Scientist: The target is an (S)-ureidoglycine aminohydrolase cupin domain-containing protein from Pseudomonadota, possibly just one domain of it: MTIQKFADVTTAELPSLDLPGIDALMKDFATQGTSGAPITFGMFRMSSGEPLAYDYEFDEYKLVLEGEIDVKDESGTTTTFTTGDVIQFAKGDKVVFSSASTGLAFYVAQR

The starting binder is a nanobody, numbered sequentially along its chain: QVQLVESGGGLAKPGGSLRLSCVATGTFIRILTSGWYRQAPGKDRELVAEIDFGGSIIYADSVKGRFTISRDDAKNAVYLQMSDLKSEDTAVYYCNIKAFVRENNIYKLQRYWGQGTRVTVSS

Predicted starting complex, target first:
Amino acid sequence: MTIQKFADVTTAELPSLDLPGIDALMKDFATQGTSGAPITFGMFRMSSGEPLAYDYEFDEYKLVLEGEIDVKDESGTTTTFTTGDVIQFAKGDKVVFSSASTGLAFYVAQR
Amino acid sequence: QVQLVESGGGLAKPGGSLRLSCVATGTFIRILTSGWYRQAPGKDRELVAEIDFGGSIIYADSVKGRFTISRDDAKNAVYLQMSDLKSEDTAVYYCNIKAFVRENNIYKLQRYWGQGTRVTVSS
Repeated sequence: MTIQKFADVTTAELPSLDLPGIDALMKDFATQGTSGAPITFGMFRMSSGEPLAYDYEFDEYKLVLEGEIDVKDESGTTTTFTTGDVIQFAKGDKVVFSSASTGLAFYVAQR
Repeated sequence: QVQLVESGGGLAKPGGSLRLSCVATGTFIRILTSGWYRQAPGKDRELVAEIDFGGSIIYADSVKGRFTISRDDAKNAVYLQMSDLKSEDTAVYYCNIKAFVRENNIYKLQRYWGQGTRVTVSS
């Protein structure tokens, strides 16, 4: 079977990353593909607290489903993404995630 | 540096059992998932079983009911109990961990693979 349903992804409970001072939740739901070029989708929630400084070693898109997620790039520019916005990340990007409140995003990554 | 060491592979007869072990060593902040993939000759590597930090488990349909994944957080170990082995289970089995690591106060999500342990099921 090549078609598979993943029900209720947007309302699933997400485990904490449990990183010091950082209020971030994340779950990879599935990975498909061959070795060397897998594709993974999941859900990410960023809430207020310490920011999450992060290095991308893969390409990714995030779609913000609710709230707000702030992303600071290497130039120091912070962009706020809200419901309906898509964020593009490329391998090699260095970013800082934060939120003034909380934001939920669906993501698809080449990892 | 993170390293994964698998053990427990070998020869089994159809209907037999094997237990694979994988121990992670090195410096990392948090394991997000631990699991097993396998690659049969001439085929792509496929997920066999995976357990996430919250305890959710995924099995490939082909092994469901026959294989059981578990982990020991104190040892940073993940196990695959394989029962009712079939010839189609013949493959190299790879331990896989996704983990957050921290370098220069920056987090990365890294995927780590073991060297593989061979399982052969033949009559």

Colleague: All the structures and binding changes here are computed by a model that scores predicted interfaces, and none is measured.

Scientist: The first step is R30Y/K108H. What do those binder residues touch, and how does the design fare?

Colleague: R30, in CDR1, lies against target L17 and D18, hydrogen bonding to the L17 backbone and forming a salt bridge with D18. K108, in CDR3, rests on target D55 and pairs with E57. With both replaced, computed binding goes down sharply, and the model cannot place the binder reliably. Removing two positive charges that face acidic residues is a likely cause, though their effects cannot be separated.

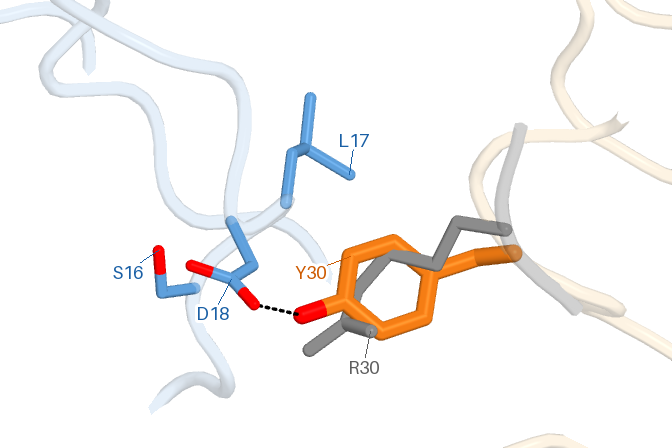
R30Y beside target S16, L17 and D18, with the old side chain gray, the new one orange and target residues blue. Here and below, any dashes link polar atoms that lie close in one sampled model; the text goes by what most predictions agree on, which may be fewer bonds.

Scientist: What about Y107L, in CDR3?

Colleague: The tyrosine covers a hydrophobic patch of target L19, I22 and L52, while its backbone hydrogen bonds to the strand at A53 and D55. The mutant is a poorer predicted binder. Leucine keeps the backbone bonds and meets target L52 and Y54, but loses L19 and I22, so it may cover too little of the patch. Binder R30 also loses its salt bridge, and binder S56 its hydrogen bond to target K27.

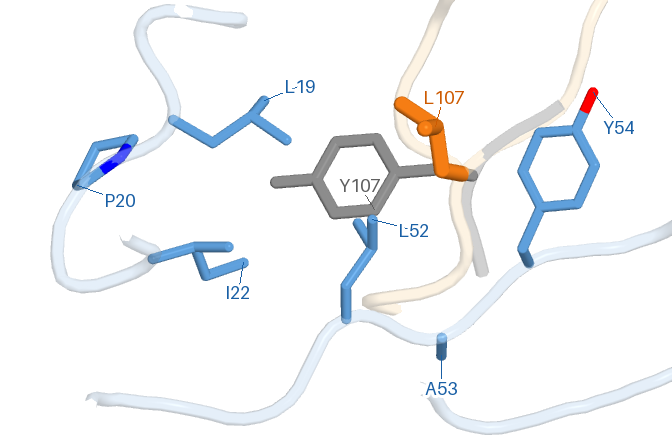
Y107L with target L19, P20, I22, L52, A53 and Y54.

Scientist: And Y107I/K108R?

Colleague: This replaces the same tyrosine on the hydrophobic patch and the lysine paired with target E57. It is inferior to the starting design by the score. No dependable pose emerges, so contacts cannot explain the drop or assign it to either mutation.

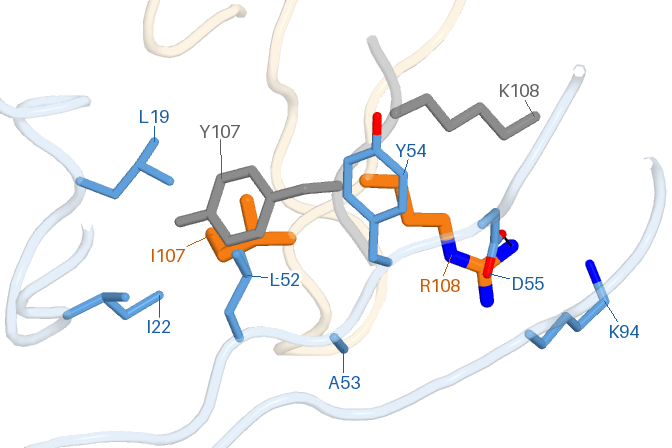
Y107I/K108R near target L19, I22, L52, A53, Y54, D55 and K94.

Scientist: What happens with L109P?

Colleague: The CDR3 leucine sits against target Y54 and R111. The modelled interface deteriorates badly, leaving the binder's placement uncertain. Proline lacks an amide hydrogen and restricts the backbone, so it plausibly distorts the stretch of CDR3 that runs along the target strand.

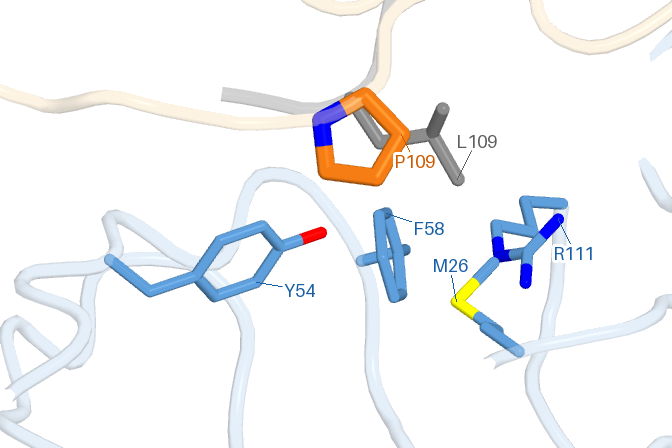
L109P laid onto the earlier design's pose, with target M26, Y54, F58 and R111.

Scientist: Next is I29V/G54I/I106F/L109F. Where do these sit?

Colleague: I29 in CDR1 grazes target L19, and G54 in CDR2 grazes P15. In CDR3, I106 lies along target A53, Y54 and D55, and L109 meets Y54 and R111. Computed binding is essentially unchanged, so the starting design remains the running best. V29 stays marginal, I54 settles against target P15, F106 additionally reaches K94, and F109 trades Y54 for F58. The extra bulk seems to be accommodated, although gains and losses could be cancelling.

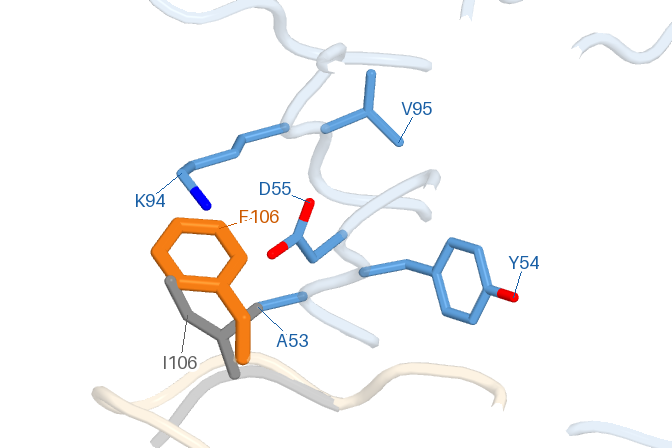
I106F with target A53, Y54, D55, K94 and V95.

Scientist: How does R30L do on its own?

Colleague: It replaces the arginine that holds the target's L17 backbone and D18 side chain, and it is predicted to bind worse. Leucine makes no consistent contact with the target. This isolates the position and suggests that the loop wants a long hydrogen bond donor there, which a hydrocarbon side chain cannot supply.

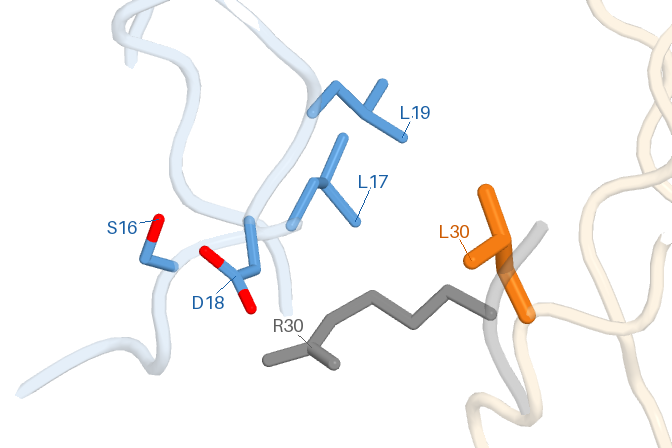
R30L beside target S16, L17, D18 and L19.

Scientist: Then R30E/Y107N?

Colleague: Those are the arginine paired with target D18 and the tyrosine over L19, I22 and L52. The design is far inferior by the score and has no trustworthy pose. Glutamate would put negative charge near target D18, and asparagine would offer a small polar group to a greasy patch. Either could contribute.

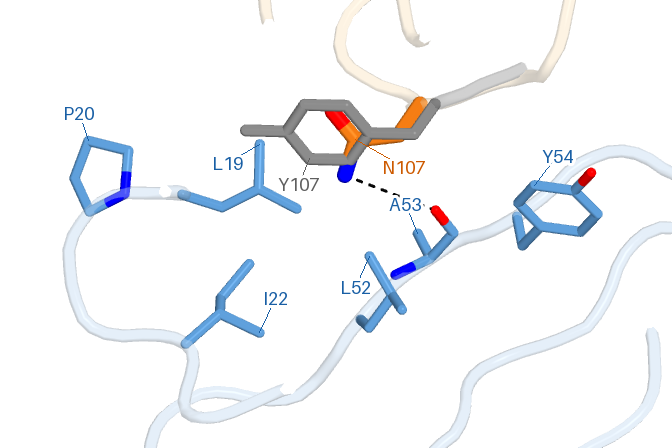
Y107N with target L19, P20, I22, L52, A53 and Y54.

Scientist: What does S56W/K98Y/Y107I/L109M change?

Colleague: S56 in CDR2 hydrogen bonds to target K27. K98 in CDR3 forms a salt bridge with target D28, but also sits near the like charge of target R111. Y107 covers the hydrophobic patch and L109 touches target Y54 and R111. Computed binding goes down steeply, and the model settles on no clear arrangement. Losing two polar interactions may matter, but no single mutation can be blamed.

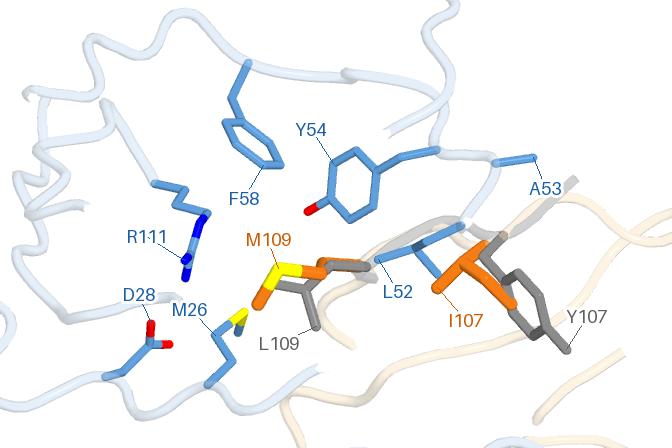
Y107I/L109M near target M26, D28, L52, A53, Y54, F58 and R111.

Scientist: And G54S?

Colleague: The CDR2 glycine only brushes target P15. The mutant is level with the running best by the score and is not kept. Serine brushes P15 just as lightly, so a small side chain apparently fits without adding anything.

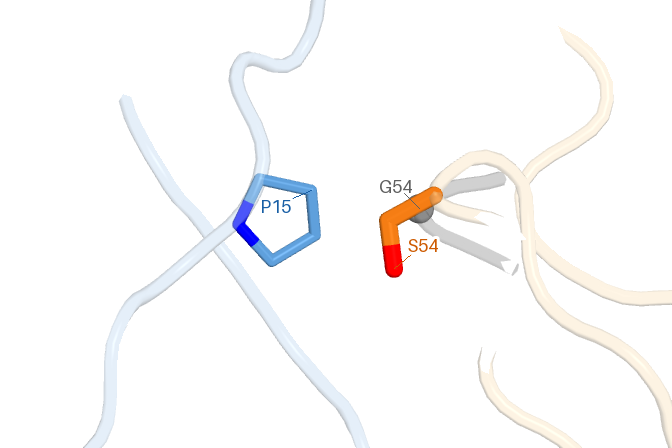
G54S next to target P15.

Scientist: How about G54E/Q110T?

Colleague: That takes the same glycine near target P15, plus the CDR3 glutamine that hydrogen bonds to target E57. The modelled interface improves, and this becomes the running best. E54 rests against target P15 and forms a salt bridge with K27, while binder D52 and S56 lose their links to that lysine. T110 keeps the bond to target E57. Glutamate may help by combining packing with a charge pair, but threonine could equally be responsible.

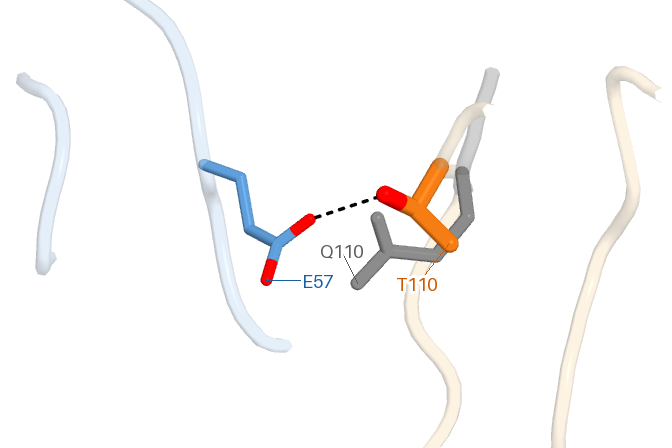
Q110T with target E57.

Scientist: On that design, what does K98R do?

Colleague: The lysine still pairs with target D28 and lies close to target R111. Arginine makes a poorer predicted binder, so it is dropped. It has the same salt bridge and the same unfavorable neighbor, and the contacts do not explain the difference.

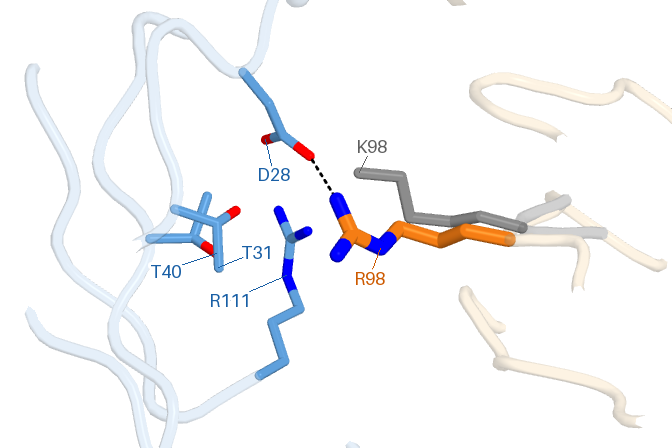
K98R with target D28, T31, T40 and R111.

Scientist: What about K98R/I106L/K108R/R111G, all in CDR3?

Colleague: K98 sits by target D28 and R111, I106 lies along A53 to D55, and K108 touches D55 and bridges to E57. The binder's own R111 has no stable target contact. This combination is predicted to bind better and is carried forward as the running best.

The binder docks somewhat differently. R98 leaves both charged neighbors and only skims target Y54 and F58. L106 meets target P51 and A53, R108 lies against A53 and switches its salt bridge to D55, and G111 grazes E57. Binder L109 gains a backbone hydrogen bond with target A53. Binder F100 exchanges target M26 and Y54 for L52, and binder Y107 exchanges L19 for P20. Since K98R alone lowered computed binding, the gain probably comes from the other mutations or the new fit as a whole.

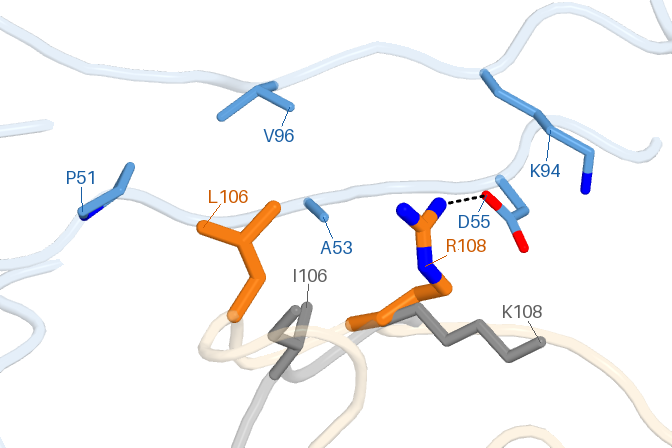
K108R/I106L, with the old binder laid onto the new pose, near target P51, A53, D55, K94 and V96.

Scientist: From there, E54M/R108H?

Colleague: In this pose, binder E54 just rests on target P15, while R108 contacts A53 and forms the D55 salt bridge. The mutant is predicted to bind much worse. M54 keeps P15, but H108 touches target D55 and E57 with a hydrogen bond to E57 and no salt bridge. The binder moves again: F100 gives up target L19 and L52 for Y54, and L106 leaves P51 for D55 and K94. Both designs with H108 fare badly, which points to a need for positive charge there, although neither isolates it.

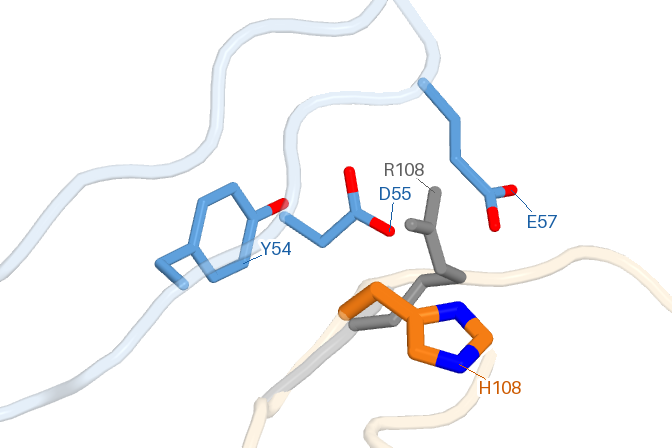
R108H, with the old binder laid onto the new pose, near target Y54, D55 and E57.

Scientist: What do you see for L32Y/I58M/R98Y/F100Q?

Colleague: Three of these binder residues make only glancing contact: L32 in CDR1 with target L17, I58 in CDR2 with T31 and T34, and R98 with Y54 and F58. F100 nestles among target L17, L19 and L52. The modelled interface deteriorates greatly, with no reliable pose. Putting polar glutamine among those leucines is the natural suspect, but the other mutations could contribute.

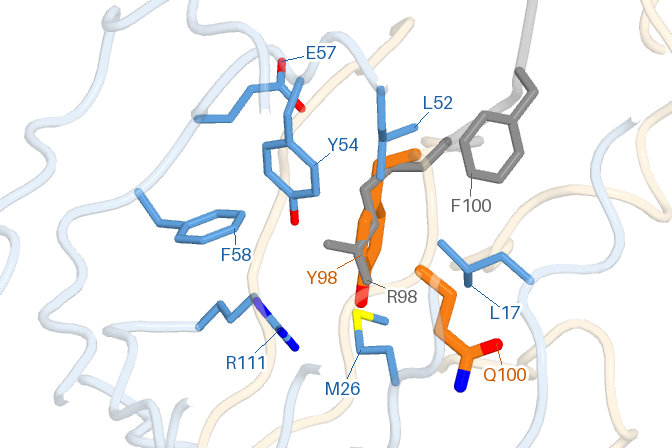
F100Q/R98Y laid onto the earlier design's pose, with target L17, M26, L52, Y54, E57, F58 and R111.

Scientist: And Y107I alone, on the running best?

Colleague: Here the tyrosine touches target P20 and I22, with a backbone hydrogen bond to A53. Computed binding goes up, giving a new running best. Isoleucine keeps all those contacts and adds target L19, although binder L106 loses P51 and T110 packs less against D55. The compact, branched side chain seems to suit the patch in this pose. The earlier designs with Y107I had different neighbors and other simultaneous mutations, so its benefit may depend on context.

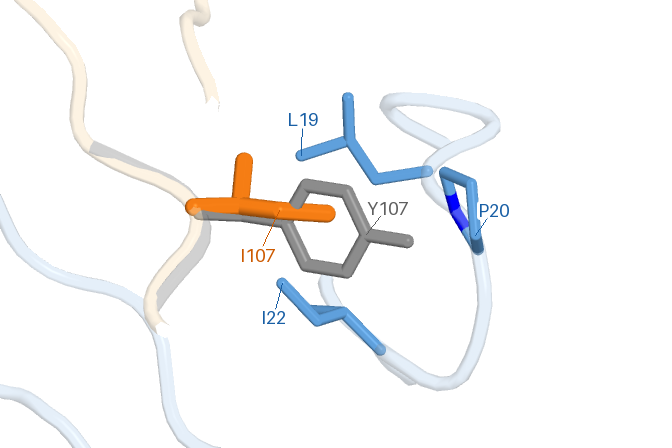
Y107I with target L19, P20 and I22.

Scientist: What does R30K/T110K do?

Colleague: R30 still holds target L17 and D18, and T110 now hydrogen bonds to target D55. Computed binding hardly moves, so the running best stands. K30 keeps the bond to the L17 backbone and touches L19, but loses the D18 salt bridge, while K110 only skims D55. The backbone bond may therefore matter more than the salt bridge, though the two mutations could offset each other.

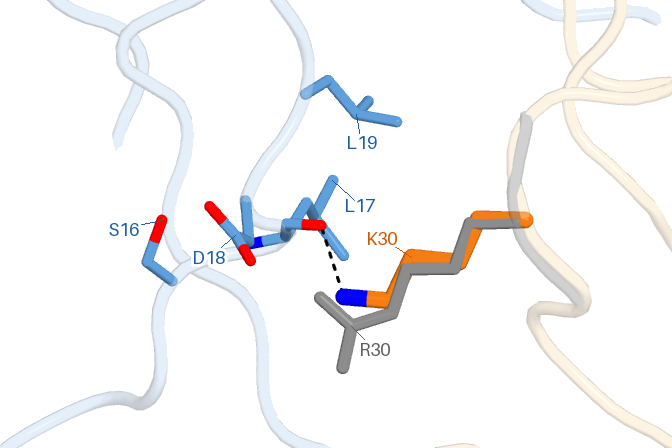
R30K beside target S16, L17, D18 and L19.

Scientist: Which design is best overall?

Colleague: The one carrying G54E/K98R/I106L/Y107I/K108R/Q110T/R111G. It is a far better predicted binder than the start, and its interface is modelled with confidence: QVQLVESGGGLAKPGGSLRLSCVATGTFIRILTSGWYRQAPGKDRELVAEIDFEGSIIYADSVKGRFTISRDDAKNAVYLQMSDLKSEDTAVYYCNIRAFVRENNLIRLTGYWGQGTRVTVSS

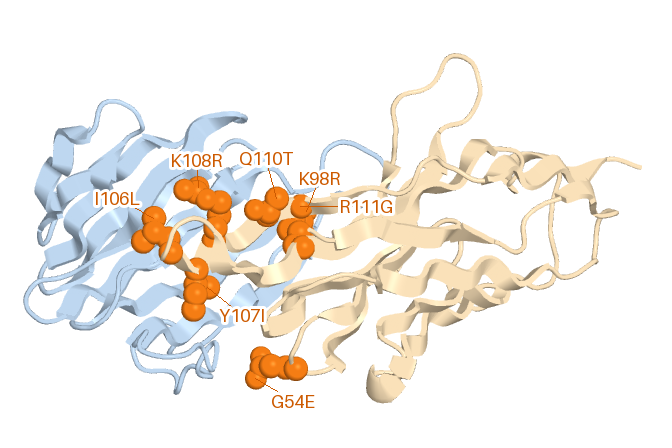
The final complex, with the target pale blue, the binder pale orange and side chains that differ from the start as orange spheres.

Scientist: So what does this target want from a binder?

Colleague: The predictions favor a CDR3 that runs along the target strand from A53 to D55, with backbone hydrogen bonds from binder positions 107 and 109. They favor hydrophobic side chains beside it: F100 against target L17, L19 and L52, I107 against L19, P20 and I22 in the final pose, L106 against A53, and L109 against Y54. Target D55 is matched by a positive charge at binder position 108 and a hydrogen bond from T110.

Outside CDR3, they favor a long, positive donor at binder position 30, arginine or perhaps lysine, reaching the target's L17 backbone. Binder F53 and E54 cover target P15, with position 54 appearing fairly tolerant, and binder I58 rests on target T31.

The predictions disfavor leucine at binder position 30 and proline at 109. With less certainty, since these came in combinations, they also disfavor tyrosine or glutamate at 30, histidine at 108, and polar amides at 100 or 107. Substitutions at 98 and 107 are best judged together with the rest of CDR3, because their predicted effect appears to depend on how the whole loop sits.